Engineer: The surface this minibinder covers on the bacterial sulfurtransferase TusA takes in an exposed strand edge and the helices and loops around it.

The target sequence: MTTPVATLDFSGMSCPAPLVGAKRVVDDLQPGQTLVLISDCPGTPDDLAAWAKVTGHEVLATEKQAGGKTAFTIRKGGGEKRRVNVTLDIRGVSCPGPIVEAKRLLDAMRPGEVLLLISNCPGSPSDVRAWTKGGAIELEAAVEAGRGSHEFYLKKN

The starting binder: PSKMERIKRRLEEFFERELDLKKFEIFVYFLEENTVMARIRNKRSGKLNYIHVTKDSVTIIIKDREVLRLVALILEIVRDVRDQ

Structure prediction before any mutation:
């Protein structure tokens, strides 16, 4: 573990201010560097989880402290991803229903746009294959992500 | 107002209209000037849904079927503003 470049104590601040403050410092870090954020806003764990997922950053540690405070150790990610216009992660919803809504989203996309669909529904590989048969949707890549999860890169033609 | 300010406003109004506020807590905010984040928490389950909008992308992370039904409309709102 690298030594954190700083510890930011934003206790007493309302959400999303602790996240916004931490982001400003993390943006200036090099990949692999870490920051400690201290917050007592109940929304901060959720704010950080969402932000880490969309940016590729990591929350390495969460440590409760006295006074209702929590310390979060955040590591800056490398930031390299395939270019996509839309990402939809449906792993949080019980199958099989989510795939219908994923298709509605894809149908609303424009030619040339790319969807990253992240799914752990067992039928997703078959459904995606079916979608691509007509040539209106092209599967550019599929990545197995463990625990039955797949990442499908779907281009709208 | 900037396109991102209009997206933030449109998404706030949309979620407040389409979701039961007794069941969901909605918070839409600027992460930075050109980035809007929305979090929608199911008050009963604690499950959290996220929408992250930049100039060039929309990321949607879903835990609730009630929010899942809105994803195509979320994209249409963002696209409508971007096209103006």
């Amino acid at each position: 573990m690298t030594t954190p470049v700083a510890t930011l104590d934003f206790s007493g601040m309302s959400c999303p201010a602790p996240l916004v403050g931490a982001k400003r410092v993390v943006d200036d870090l090099q990949p692999g560097q870490t920051l400690v954020l201290i917050s007592d806003c109940p929304g901060t764990p959720d704010d950080l989880a969402a932000w880490a997922k969309v940016t590729g950053h990591e929350v390495l540690a969460t440590e409760k402290q006295a006074g209702g405070k929590t310390a979060f150790t955040i590591r800056k990610g490398g930031g390299e991803k395939r270019r996509v216009n839309v990402t939809l992660d449906i792993r949080g919803v019980s199958c099989p229903g989510p795939i219908v809504e994923a298709k509605r989203l894809l149908d609303a996309m424009r030619p040339g746009e790319v969807l990253l669909l992240i799914s752990n529904c067992p039928g997703s590989p078959s459904d995606v294959r079916a979608w691509t048969k007509g040539g209106a949707i092209e599967l550019e890549a599929a990545v197995e992500a463990g625990r039955g999860s797949h990442e499908f890169y779907l281009k709208k033609n | 107002p900037s396109k991102m300010e209009r997206i933030k406003r449109r998404l706030e109004e949309f979620f407040e209209r389409e979701l039961d506020l007794k069941k969901f807590e909605i918070f839409v905010y600027f992460l930075e000037e050109n980035t809007v984040m929305a979090r929608i928490r199911n008050k009963r389950s604690g499950k959290l849904n996220y929408i992250h909008v930049t100039k060039d992308s929309v990321t949607i992370i879903i835990k609730d079927r009630e929010v899942l039904r809105l994803v195509a409309l979320i994209l249409e709102i963002v696209r409508d503003v971007r096209d103006q």

Analyst: The binder's fourth strand pairs with that edge, with its sheet and second helix lying against target helices. Every structure and binding effect we discuss is computed, not measured.

Engineer: Binder Y50, on the third strand, rests against target A50. What does Y50L do to affinity?

Analyst: Leaves it about the same, in the prediction. Leucine touches target A50, K53 and V54, but the wider contact brings no evident gain. The starting binder remains the working design.

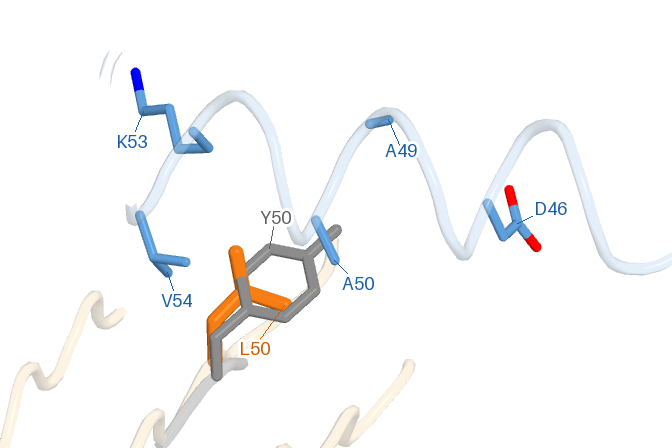
Y50L beside target A50, K53 and V54, with the old side chain gray, the new one orange and target residues blue. In every panel, a dashed line is a polar contact in that particular model; some don't hold up in repeat predictions, and the text doesn't count them.

Engineer: Binder R69, on the second helix, grazes target E101. Would R69K make a stronger or weaker binder?

Analyst: Neither; predicted binding is comparable. Lysine keeps both the positive charge and the glancing contact, which probably explains why. We keep arginine.

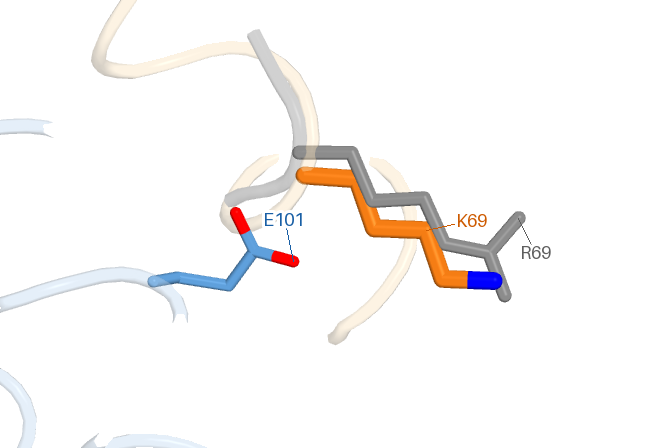
R69K near target E101.

Engineer: On the binder's second strand, R39 forms a salt bridge with target D47, while its helix residue L68 meets target P98 and E101. After R39S and L68K, how well does it bind?

Analyst: Far less well, by prediction, so both are dropped. Serine has no steady contact, lysine lies against target I90 and E101, and binder contacts with target V93 and S94 disappear. The lost bridge or the new charge in a partly nonpolar site could be responsible; this design cannot separate them.

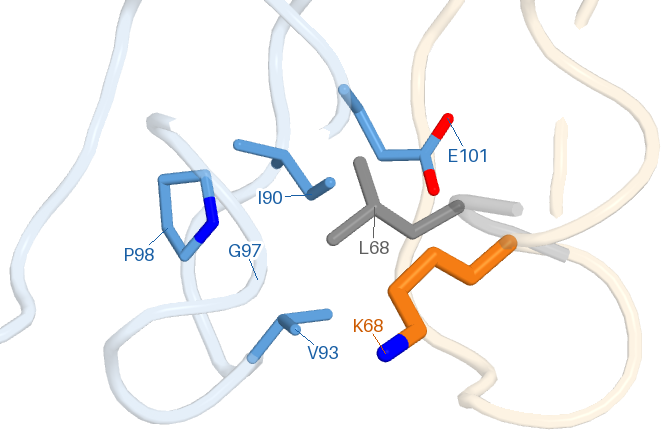
L68K among target I90, V93, P98 and E101.

Engineer: Binder L75, on the second helix, sits among target V86, L105, A108 and M109. Does L75K leave affinity intact?

Analyst: No, predicted affinity drops sharply. Lysine still reaches the first three, but burying a charge among hydrophobic side chains is probably costly. Leucine stays.

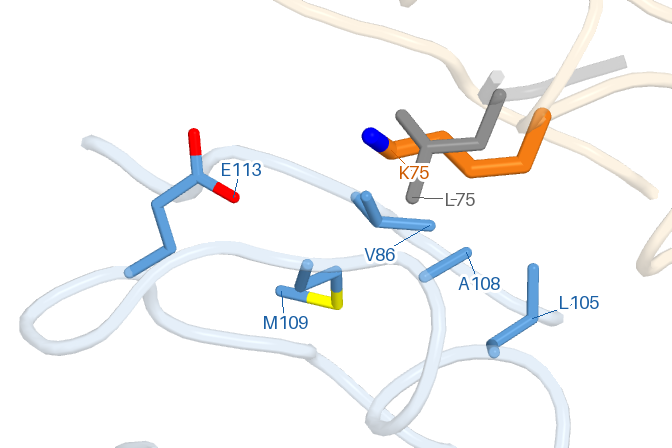
L75K with target V86, L105, A108 and M109.

Engineer: Binder I60, on the fourth strand, makes backbone hydrogen bonds with target T87 and D89 and touches L88. What does I60F do to affinity?

Analyst: Raises it, as modelled. Phenylalanine preserves those contacts and also reaches target V86 and L105, so the larger ring likely fills the hydrophobic space more fully. I60F enters the working design.

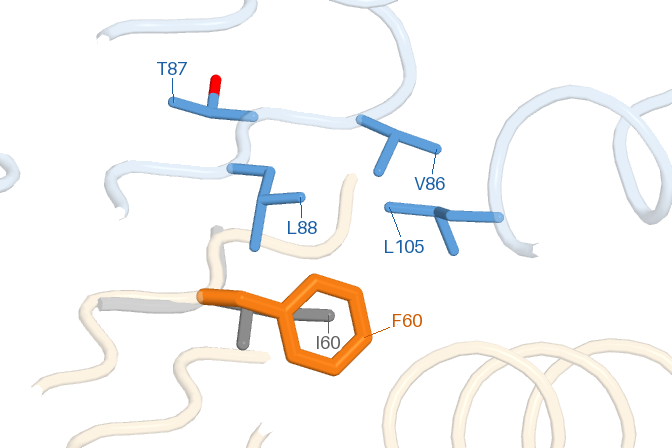
I60F beside target V86, T87, L88 and L105.

Engineer: Binder K47, on the third strand, brushes target G92. Binder R79, on the second helix, hydrogen-bonds to target A108's backbone, bridges to E113 and lies against the similarly charged R110. Is a design with K47M and R79V stronger or weaker?

Analyst: Neither, computationally. Methionine makes no lasting contact and valine only skims target R110. Losing arginine's attractions may be offset by relieving its repulsion. Neither swap is kept.

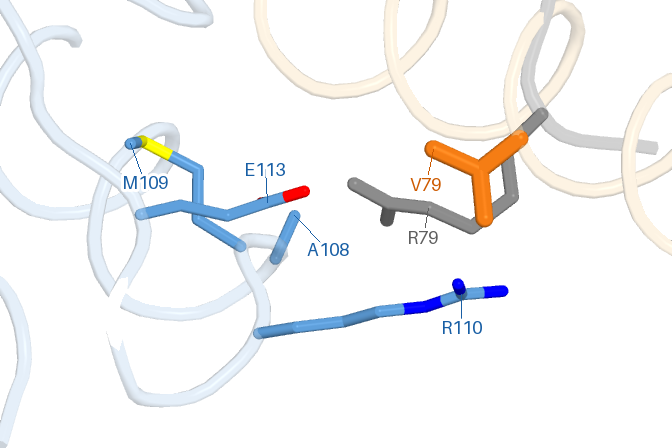
R79V near target A108, R110 and E113.

Engineer: Binder I62, on the fourth strand, pairs with target D89's backbone, and binder L75 now touches target V86, L105 and A108. After I62F and L75Y, how well does it bind?

Analyst: About as well as before, the prediction says, so neither carries forward. Phenylalanine retains the backbone bond. Tyrosine keeps leucine's contacts, adds target M109 and hydrogen-bonds to E113. Its uncharged ring plausibly suits this patch where lysine does not.

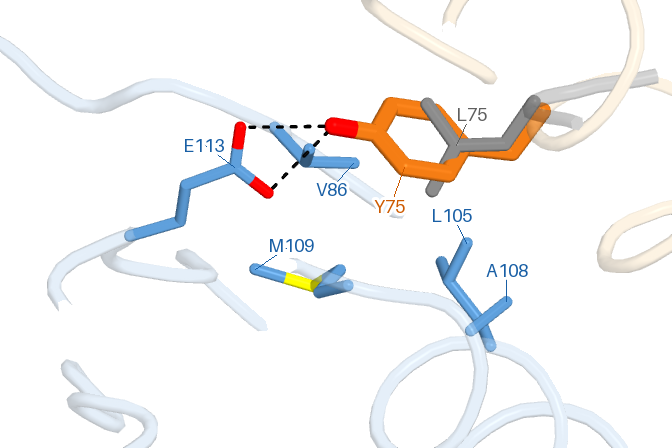
L75Y among target V86, L105, M109 and E113.

Engineer: Back to binder R79, beside target A108, R110 and E113. Does R79E leave affinity intact?

Analyst: Yes, predicted affinity holds. Glutamate bridges to target R110 but sits near the negative E113, apparently exchanging one attraction and repulsion for another. Arginine remains.

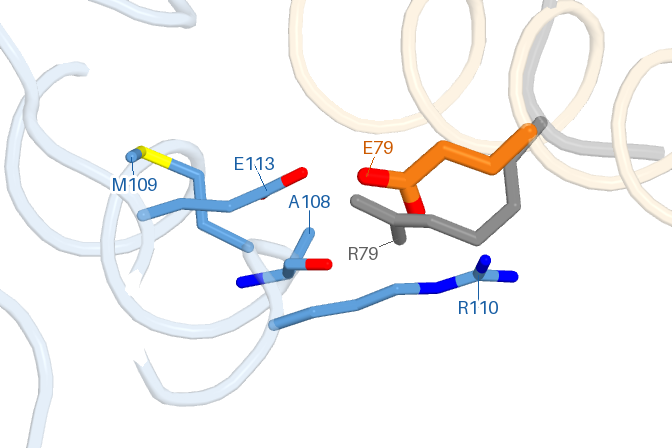
R79E near target R110 and E113.

Engineer: Binder E18, on the first helix, has no steady target contact, while R65, on the second, hydrogen-bonds to target S94's backbone. What do E18R and R65M do to affinity?

Analyst: Little, as computed. The new arginine also finds no partner, and methionine lies against target V93, G97 and E101. That packing may compensate for the missing hydrogen bond. The working design is unchanged.

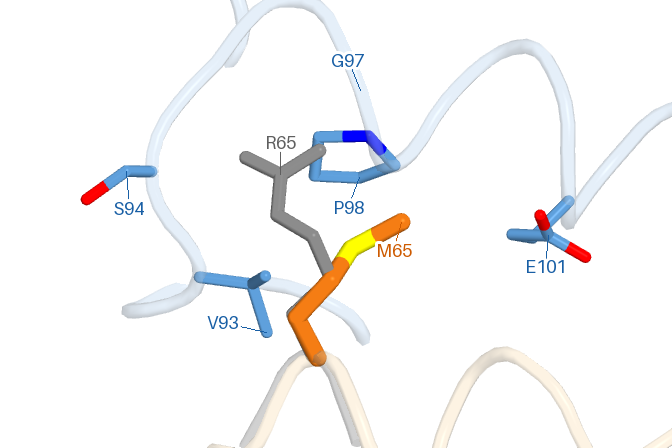
R65M beside target V93, S94, G97 and E101.

Engineer: If R65K alone replaces that same partner of target S94, is the binder stronger or weaker?

Analyst: Neither; expected binding is similar. Lysine touches target V93 and S94 without the hydrogen bond, again suggesting that bond is dispensable. Binder R41 also gains a salt bridge to target D46. The swap is set aside.

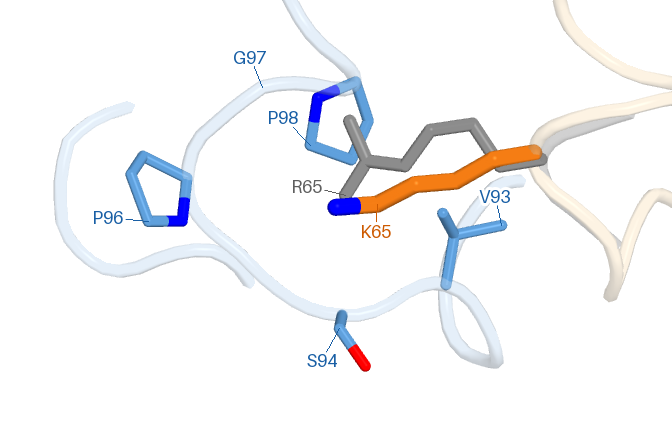
R65K beside target V93 and S94.

Engineer: Binder L68 now nestles against target L88, I90, P98 and E101. After L68G, how well does it bind?

Analyst: It is predicted to bind about as well. Glycine scarcely reaches target E101, and although binder I62 picks up target I90, the contacts don't really explain this tolerance. We retain leucine.

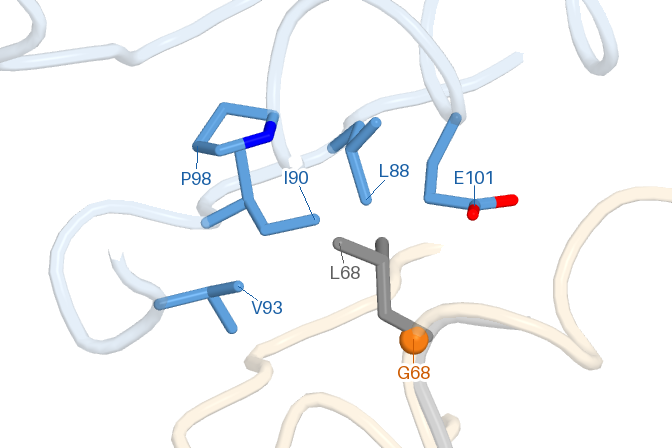
L68G with target L88, I90, P98 and E101.

Engineer: Binder E76, on the second helix, just brushes target A108. Does E76R leave affinity intact?

Analyst: Yes, in the model. Arginine makes no steady target contact, so the charge here probably matters little. The swap isn't adopted.

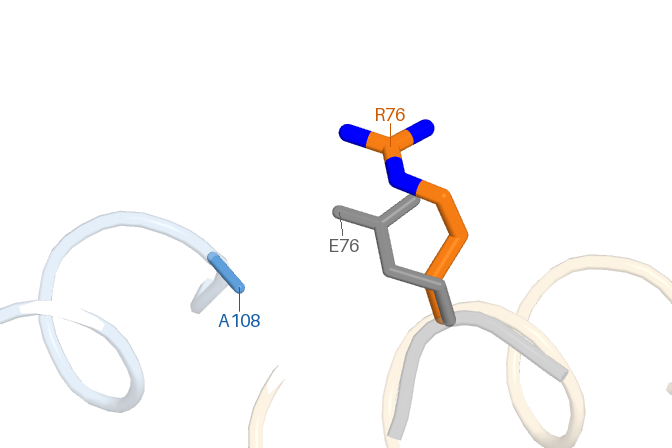
E76R near target A108.

Engineer: Binder K47 grazes target G92, and binder V58, on the fourth strand, pairs with target N85 and T87. What do K47G and V58I do to affinity?

Analyst: They leave predicted affinity about where it is, and neither is kept. Glycine has no stable contact. Isoleucine maintains the pairing, presumably because those bonds use backbone atoms and both branched side chains suit a strand.

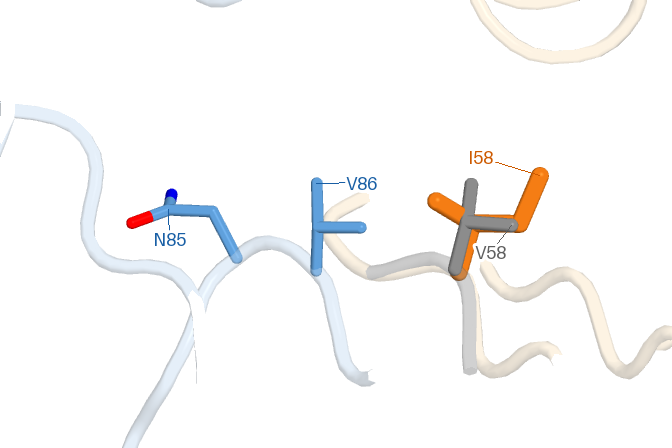
V58I beside target N85 and V86.

Engineer: Binder Y29, on the first strand, rests on target P16 and hydrogen-bonds to D47. Would Y29F give a stronger or weaker binder?

Analyst: Stronger, by prediction. Phenylalanine touches target P16 and L19, while binder Y50 takes up a hydrogen bond to target D47. Removing the hydroxyl may let the ring settle on nonpolar surface without leaving that aspartate short of a partner. Y29F joins the working design.

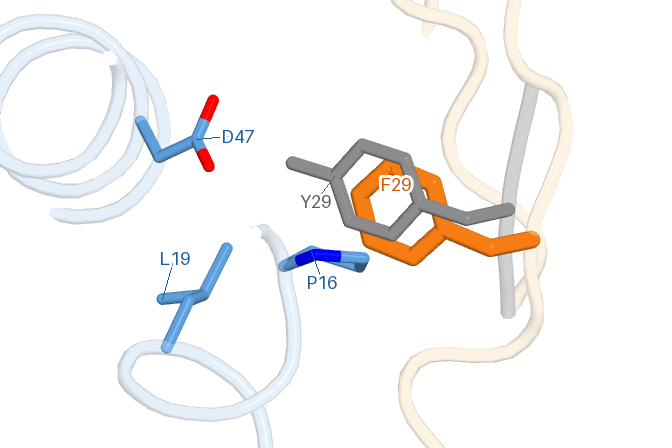
Y29F with target P16, L19 and D47.

Engineer: Binder E32, on the first strand, touches target K23, and binder T59, on the fourth, touches target V54 and T87. After E32D and T59S, how well does it bind?

Analyst: Better than before, as modelled, and both carry forward. Aspartate forms a salt bridge with target K23 despite the nearby negative D27. Serine keeps only target V54, which binder I61 now also meets. The bridge or easier sheet packing may help, but neither swap can be credited alone.

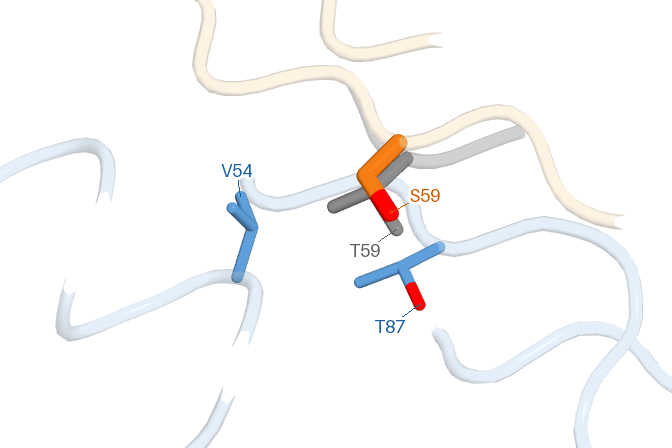
T59S beside target V54 and T87.

Engineer: Binder R39 still bridges to target D47. Does R39Y leave affinity intact?

Analyst: No, computed affinity falls steeply. Tyrosine hardly reaches target D47, and binder Y50 loses its hydrogen bond there too. Together with the design containing R39S, this suggests the site needs arginine's charge pairing. Arginine stays.

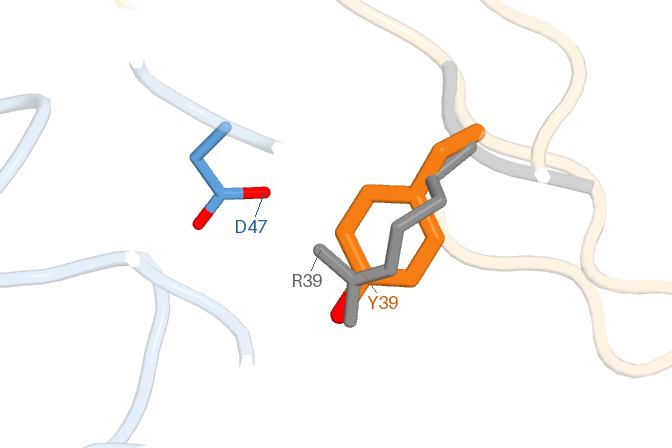
R39Y near target D47.

Engineer: Which design is best overall?

Analyst: The one carrying Y29F, E32D, T59S and I60F. It is predicted to bind far better than the start, with a confidently modelled interface.

Its sequence: PSKMERIKRRLEEFFERELDLKKFEIFVFFLDENTVMARIRNKRSGKLNYIHVTKDSVSFIIKDREVLRLVALILEIVRDVRDQ

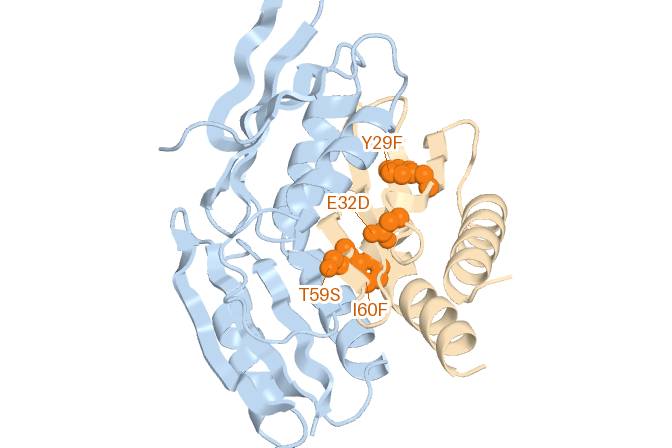
The whole final complex, with the target pale blue, the binder pale orange and side chains that differ from the start as orange spheres.

Engineer: So what does this target want from a binder?

Analyst: The predictions favor backbone pairing from binder positions 58, 60 and 62 to target N85, T87 and D89, with phenylalanine at 60 reaching target V86, L88 and L105. Alongside, binder position 75 suits a bulky, uncharged residue such as leucine. On the binder's sheet, they favor arginine at 39 facing target D47 and phenylalanine at 29 over target P16. Aspartate at 32 and serine at 59 are supported only as a pair.

Binder positions 50, 65, 69, 76 and 79 tolerate the swaps tried, and 68 even accepts glycine. The changes to avoid, on these predictions, are putting lysine into the hydrophobic patch at binder position 75 and taking the arginine away from target D47.